Scientist: The target is a uridine/cytidine kinase from Cytophagales: MLTLRYNYFEIIIPQSLYFNILSELCRNSKTKFYQVKPNQKPFIIGITGGSASGKTMFLNQLLKSFLQDEICLISQDNYYRNRKDQEVDAHGYINFDDPKSLDLHQYALDVQTIHAGKSFQKLEYTFNNPNIVPTMMTFEPKPIIVVEGLFVLYYKEIADSLDLKIFIDAKCKLRLDRRIKRDGQERGYGEVEEVIYRWNNHVEPAFQKYVKPYRKHSDIVIPNNVHFEKGLEVLVGYLRSKI

The starting nanobody, numbered sequentially along its chain, is: EVQLVESGGGLVQPGGSLRLSCAASGFTLTTDDNIHWVRRAPGKGEELVARLVLFLGRTYYADSVKGRFTISADISKNTAYLQMNSLRVEDTAVYYCAREEVDIRSKSGGYSFYHWGQGTLVTVSS

Structure prediction before any mutation:
Amino acid sequence: MLTLRYNYFEIIIPQSLYFNILSELCRNSKTKFYQVKPNQKPFIIGITGGSASGKTMFLNQLLKSFLQDEICLISQDNYYRNRKDQEVDAHGYINFDDPKSLDLHQYALDVQTIHAGKSFQKLEYTFNNPNIVPTMMTFEPKPIIVVEGLFVLYYKEIADSLDLKIFIDAKCKLRLDRRIKRDGQERGYGEVEEVIYRWNNHVEPAFQKYVKPYRKHSDIVIPNNVHFEKGLEVLVGYLRSKI
Amino acid sequence: EVQLVESGGGLVQPGGSLRLSCAASGFTLTTDDNIHWVRRAPGKGEELVARLVLFLGRTYYADSVKGRFTISADISKNTAYLQMNSLRVEDTAVYYCAREEVDIRSKSGGYSFYHWGQGTLVTVSS
């Protein structure tokens, strides 16, 4: 039931077989191919990296390497404070790369809850998008839990809960070029001048202060200047041993 | 427009072999895709038979088919395959392929959506 509220269905017609997609997703997580042992203590990994370091694509492939009942993502993106509670910089922009823009304390409590083998619920954060109706998300303990965000190695109450700490690394120039392409084309975010302003005044200062210094506190650094395939392969092989 | 078309099913004797194909159209298979083969026997629920993680070249099989079935893909032909050897009567089912995508935006667990084919019948009998 819980997974059904967050899944997309791309095949709408018609067949009684496709009607069972929701049932299949839930049953595949519990059936013959793989069965998760009840009450298994989760192995929690933390993943950080600078904006546009390729962290999102890395996460996509990481999640694809496991069955849905083997792995769960708890993303920092769900912990932004409401827009009305955000501080505004001198030029009228909200700095979403500032730790104060997030409820990191609640994030840490939720990570500790899942680490103790207990579920929790959280309302979906939609970035005030009026075309999205927020849904209640339920997070269940899985053999592997991924905690991902800019501040997961910075914020001690989160970092101390992590069994493995991973840093996705990319060169500054490459990250900026990726950010301009992404925000200008794929996310519908602002003009290039606003992207560069936010980069210079929010993104890069936050990276230098809250992300880069904690690279040395990571257990694994995975470069993504060209690709991350080999680093991911090693990580997946290791994580298989924790299931 | 996104379509998967299974083929290669049919009647085969126990111990025989079949190769199922899953031809993709409306999209191009890349190393970013996962491919599943799922079967549904008469009067039974769905069973995940095989899974291919193309990015890493990793395969997963149900215990009931390990050592007998092999999943693969040929990106240049935009087609995935299930090679089924040493077939048994209990392998009789409709076999479906599915393409898995994962949405990791802000959603918990990175839940998947599936693009399903219409299935191909495999009958194993004397």

Colleague: All structures and binding outcomes here are computed predictions, not measurements.

Scientist: In the model, does the binder mutation V53D tighten or loosen the complex?

Colleague: It loosens it greatly. V53, in CDR2, rests against target S65, and with aspartate there is no reliable predicted pose. A charge is probably costly in this spot.

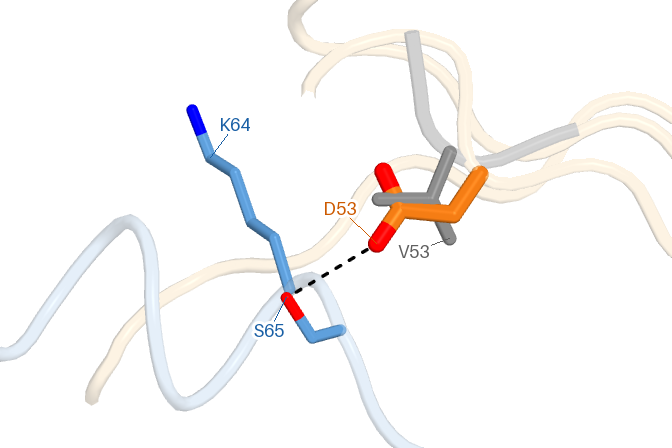
V53D beside target K64 and S65, with the old side chain gray, the new one orange and target residues blue. These views use one predicted model apiece and draw its polar contacts as dashes; the text counts only contacts that most of the models share.

Scientist: True or false: N34A would outperform the starting design.

Colleague: False, it is predicted to underperform. N34, in CDR1, lies against target K64 and hydrogen-bonds to its backbone. Alanine's side chain cannot make that bond, which may be why the mutant has no dependable placement.

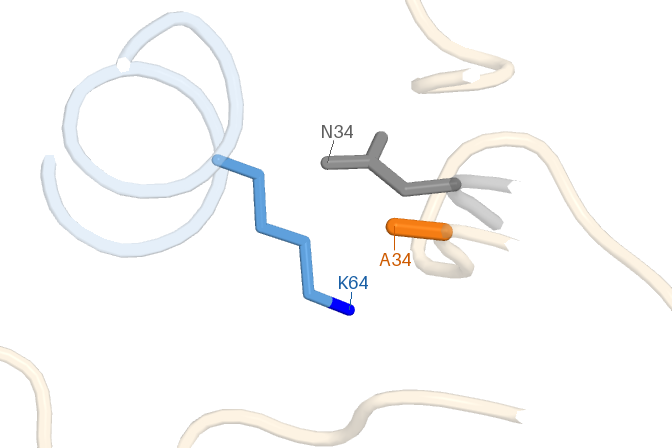
N34A beside target K64.

Scientist: Where does F55L land relative to the start?

Colleague: Below it in predicted binding. F55, in CDR2, nestles among target Q61, F228, E229 and L232. Leucine leaves the pose uncertain, suggesting that a smaller hydrophobic group cannot replace the ring.

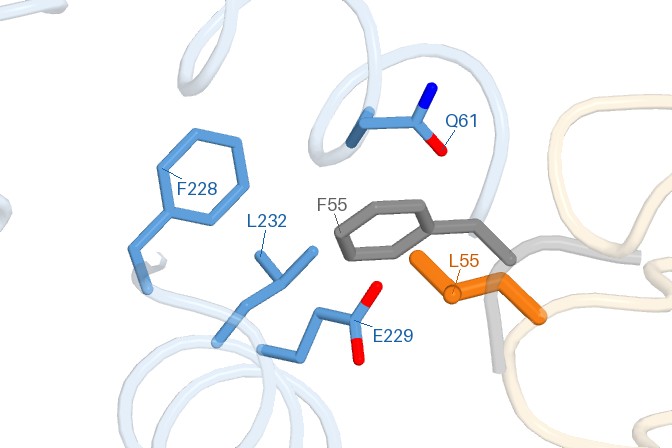
F55L with target Q61, F228, E229 and L232.

Scientist: Would swapping to S106R improve our hit?

Colleague: Yes, a predicted improvement, and it becomes the current lead. S106, in CDR3, only grazes target N78, E124, Y125 and M137. Arginine reaches target I11 in a shifted pose, and binder S108 gains a hydrogen bond to the backbone of target L73. Either contact may help.

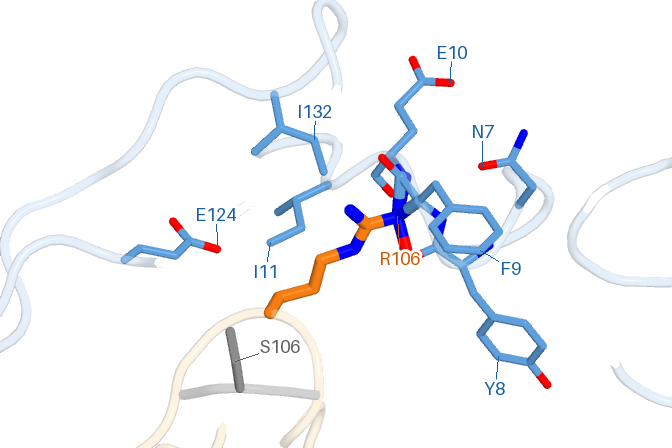
S106R, with the old binder laid onto the new pose, near target F9, I11, E124 and I132.

Scientist: Which way does affinity move with L56S?

Colleague: Sharply downward, the model predicts. L56, in CDR2, sits against L232, E233 and V236 on a target helix. Serine yields no trustworthy pose, probably being too small and polar to cover that patch.

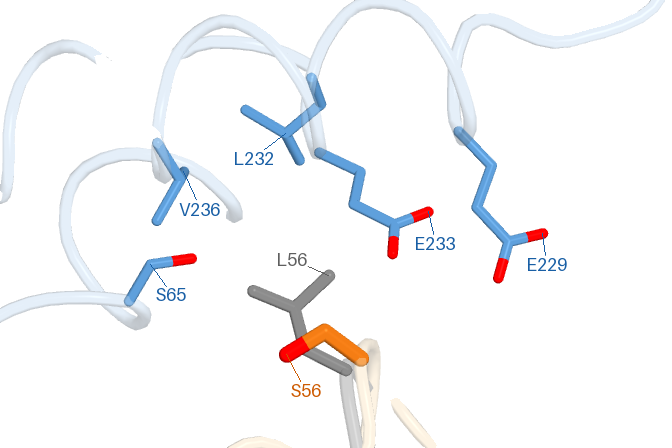
L56S with target L232, E233 and V236.

Scientist: Is V102H likely to make the binder stickier?

Colleague: No, it is expected to be less sticky. At this CDR3 position, histidine keeps valine's contacts with target L63 and K64 but loses a backbone hydrogen bond to target N60. The binder shifts, and its S108 loses the bond to target L73. New contacts from binder R58 to target V236 and binder S112 to target Q68 apparently cannot compensate.

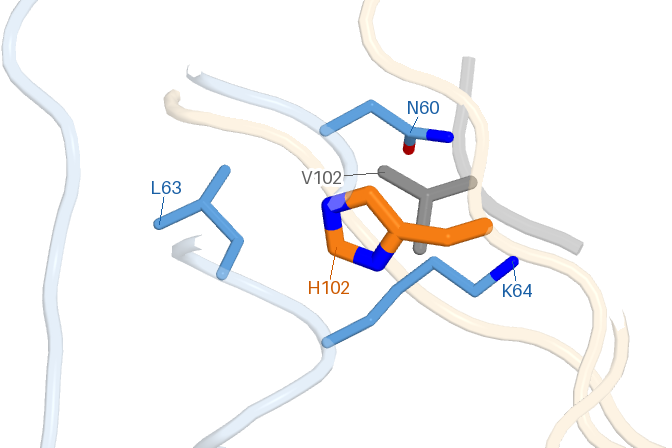
V102H with target N60, L63 and K64.

Scientist: Does E100R tighten or loosen the modelled complex?

Colleague: It tightens it greatly, making S106R+E100R the current lead. E100, in CDR3, merely brushes target K64, whereas arginine hydrogen-bonds to the backbone of target L63 and F66. Its long, positive side chain plausibly suits the carbonyl oxygens at a helix end. As the pose adjusts, binder V102 and I104 gain contacts with target N60, though binder R51 and S108 lose hydrogen bonds and binder R105 nears the like charge of target K55.

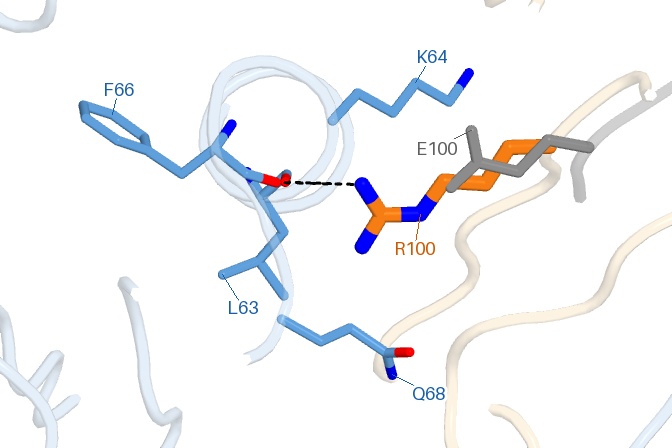
E100R with target L63, K64, F66 and Q68.

Scientist: True or false: R58H would outperform the current lead.

Colleague: True, by prediction, so the current lead is now S106R+E100R+R58H. R58, in CDR2, only skims target E233, V236, G237 and R240. Histidine hydrogen-bonds to E233, and binder R105 settles against target T56 as the pose moves. Removing a positive charge near target R240 may also help.

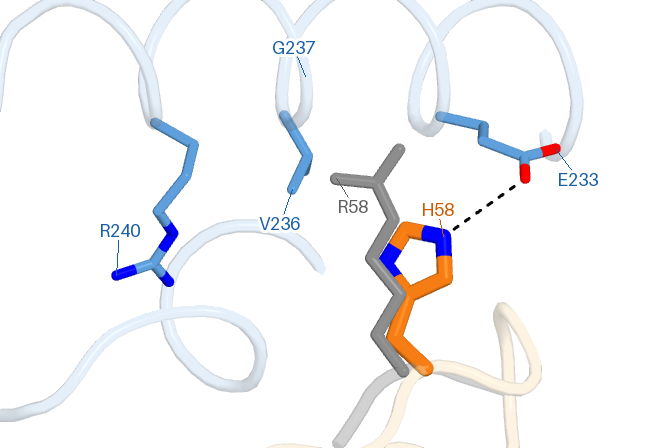
R58H with target E233, V236, G237 and R240.

Scientist: Where does F55T land relative to the current lead?

Colleague: Far below it in predicted binding. The ring's contacts with target Q61, F228, E229 and L232 give way to an uncertain pose. Together with F55L, this suggests the site needs a broad aromatic surface.

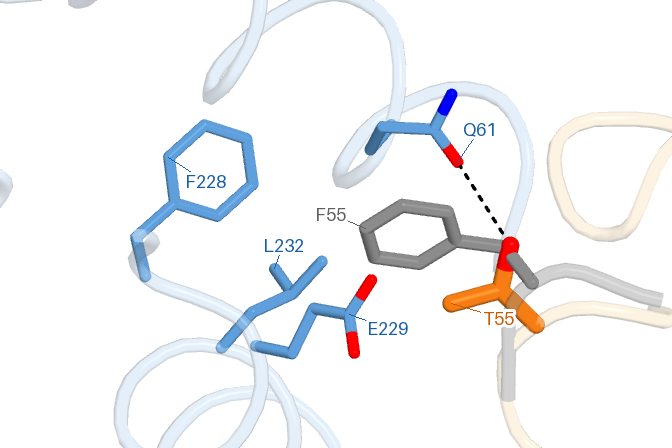
F55T with target Q61, F228, E229 and L232.

Scientist: Would swapping to the L54P mutant improve our hit?

Colleague: No, it is a predicted setback. Neither residue contacts the target steadily, yet the pose changes. Binder H58 loses its bond to target E233, and binder K107 loses contacts with target E124 and Y125. Proline restricts the backbone, so it may distort CDR2.

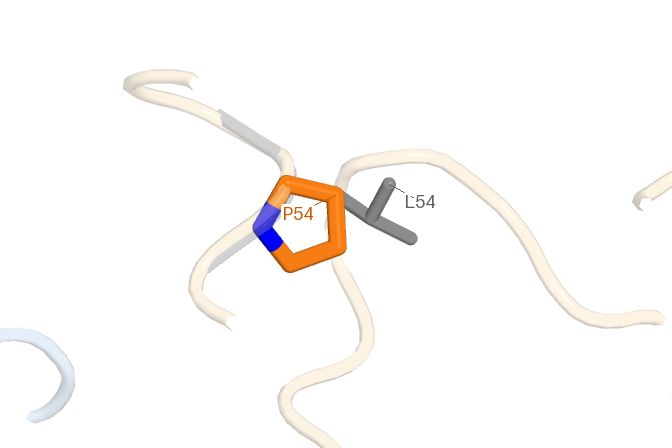
L54P, with no target residue close enough to draw.

Scientist: Which way does affinity move with S112Y?

Colleague: Predicted affinity stays about level, so the current lead stands. S112, in CDR3, hardly reaches target R27 and Q68, while tyrosine lies against target F9, L63 and Q68. Meanwhile binder Y111 trades target L63 for L73 and M137. The added contact brings no clear benefit.

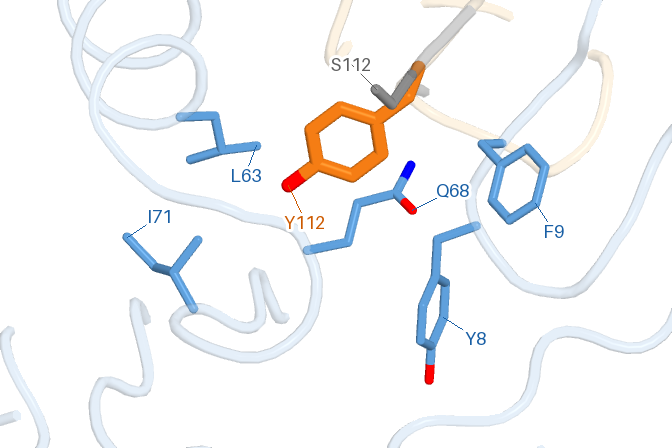
S112Y with target F9, L63 and Q68.

Scientist: Is Y114M likely to make the binder stickier?

Colleague: No, less sticky in the model. Y114, in CDR3, only grazes target S23, and methionine makes no lasting contact, which explains little. The cost may be indirect, since the binder shifts and its R105 loses a hydrogen bond to target S75.

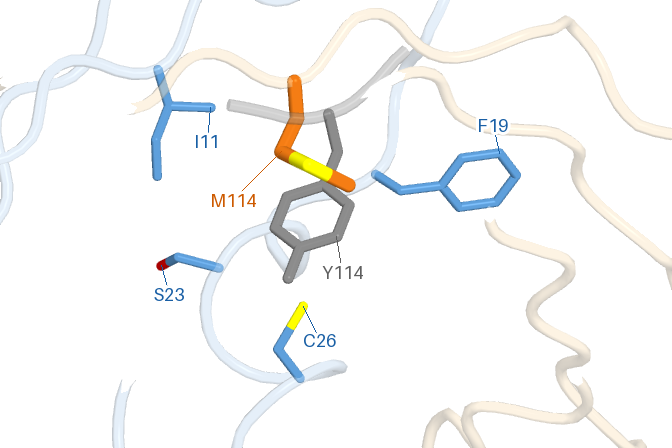
Y114M with target I11, F19, S23 and C26.

Scientist: Does V53S tighten or loosen the computed complex?

Colleague: It loosens it greatly. In the current lead, V53 just brushes target K64 and S65, and serine brushes only K64. In the altered pose, binder L48 leaves target L67 and binder H58 loses its bond to target E233, although binder Y114 gains one to target Q68. Since aspartate also fares poorly, nonpolar valine may support the shape of CDR2.

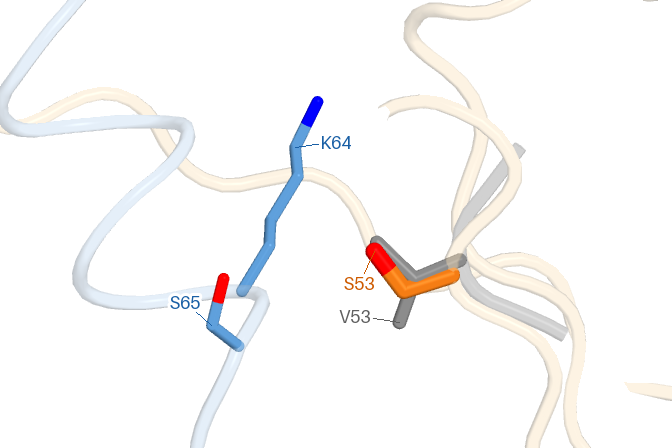
V53S with target K64 and S65.

Scientist: True or false: L56F would outperform the current lead.

Colleague: False, its predicted binding is far weaker. Phenylalanine keeps target L232 and E233 but exchanges V236 for E229. Binder F55 loses target L232, and binder L48 loses target L67. With serine also unfavorable, this position seems to need leucine's size and shape as well as its hydrophobicity.

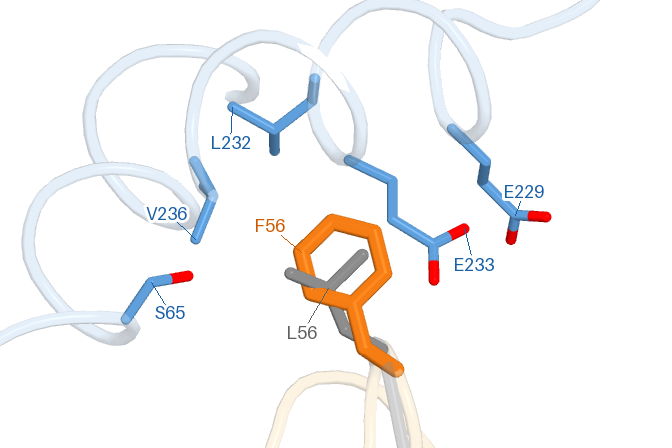
L56F with target E229, L232, E233 and V236.

Scientist: Where does R105D land relative to the current lead?

Colleague: Far below it, the model predicts. Despite nearby target K55, R105 in CDR3 forms salt bridges with target D77 and E148 and hydrogen-bonds to target T56 and S75. Aspartate holds no steady contact, probably being too short and repelled by those acids. Binder V102 and I104 also lose contacts with target N60, and binder S108 loses its bond to target E124.

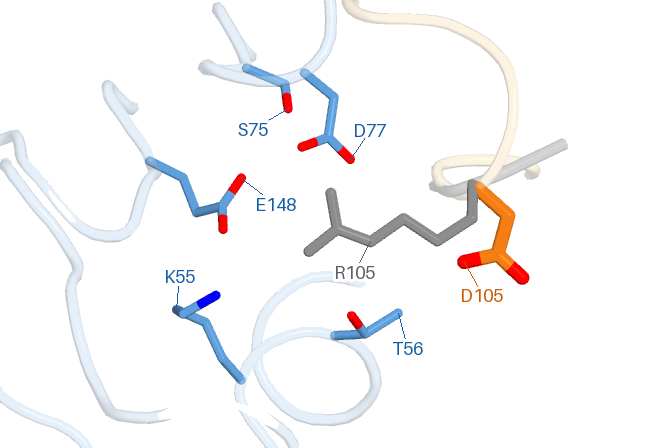
R105D with target K55, T56, S75, D77 and E148.

Scientist: Which design ranks highest overall?

Colleague: R58H+E100R+S106R, which has a confidently modelled interface and is predicted to bind far better than the start: EVQLVESGGGLVQPGGSLRLSCAASGFTLTTDDNIHWVRRAPGKGEELVARLVLFLGHTYYADSVKGRFTISADISKNTAYLQMNSLRVEDTAVYYCARREVDIRRKSGGYSFYHWGQGTLVTVSS

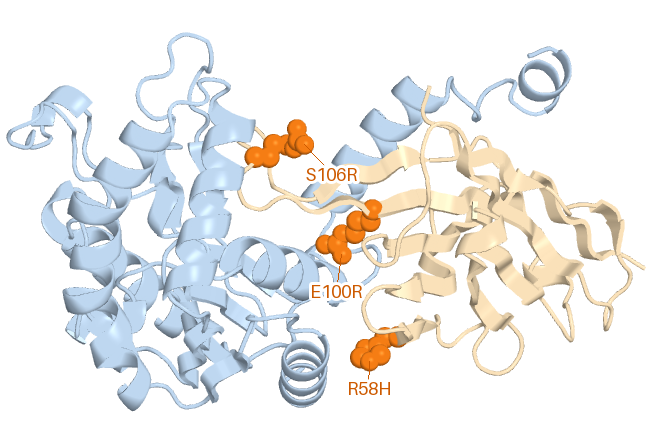
The whole final complex, with the target pale blue, the binder pale orange and the side chains of R58H+E100R+S106R as orange spheres.

Scientist: So what does this target want from a binder?

Colleague: The predictions favor a closely fitted, hydrophobic CDR2, with aromatic F55 and leucine at 56 around target L232, and nonpolar V53 alongside. They also favor well-placed hydrogen-bond donors: binder N34 and R100 for the target backbone from L63 to F66, and binder H58 for target E233. In CDR3, they prefer positive R105 facing target D77 and E148, long R106 reaching target I11, and compact V102 against target N60, L63 and K64.

They argue against polar residues at binder position 53, proline at 54, smaller side chains at 55, resizing 56, and acids at 100 or 105. Even lightly contacting residues such as binder V53 and Y114 deserve care, since replacing them can move the modelled pose and break bonds elsewhere.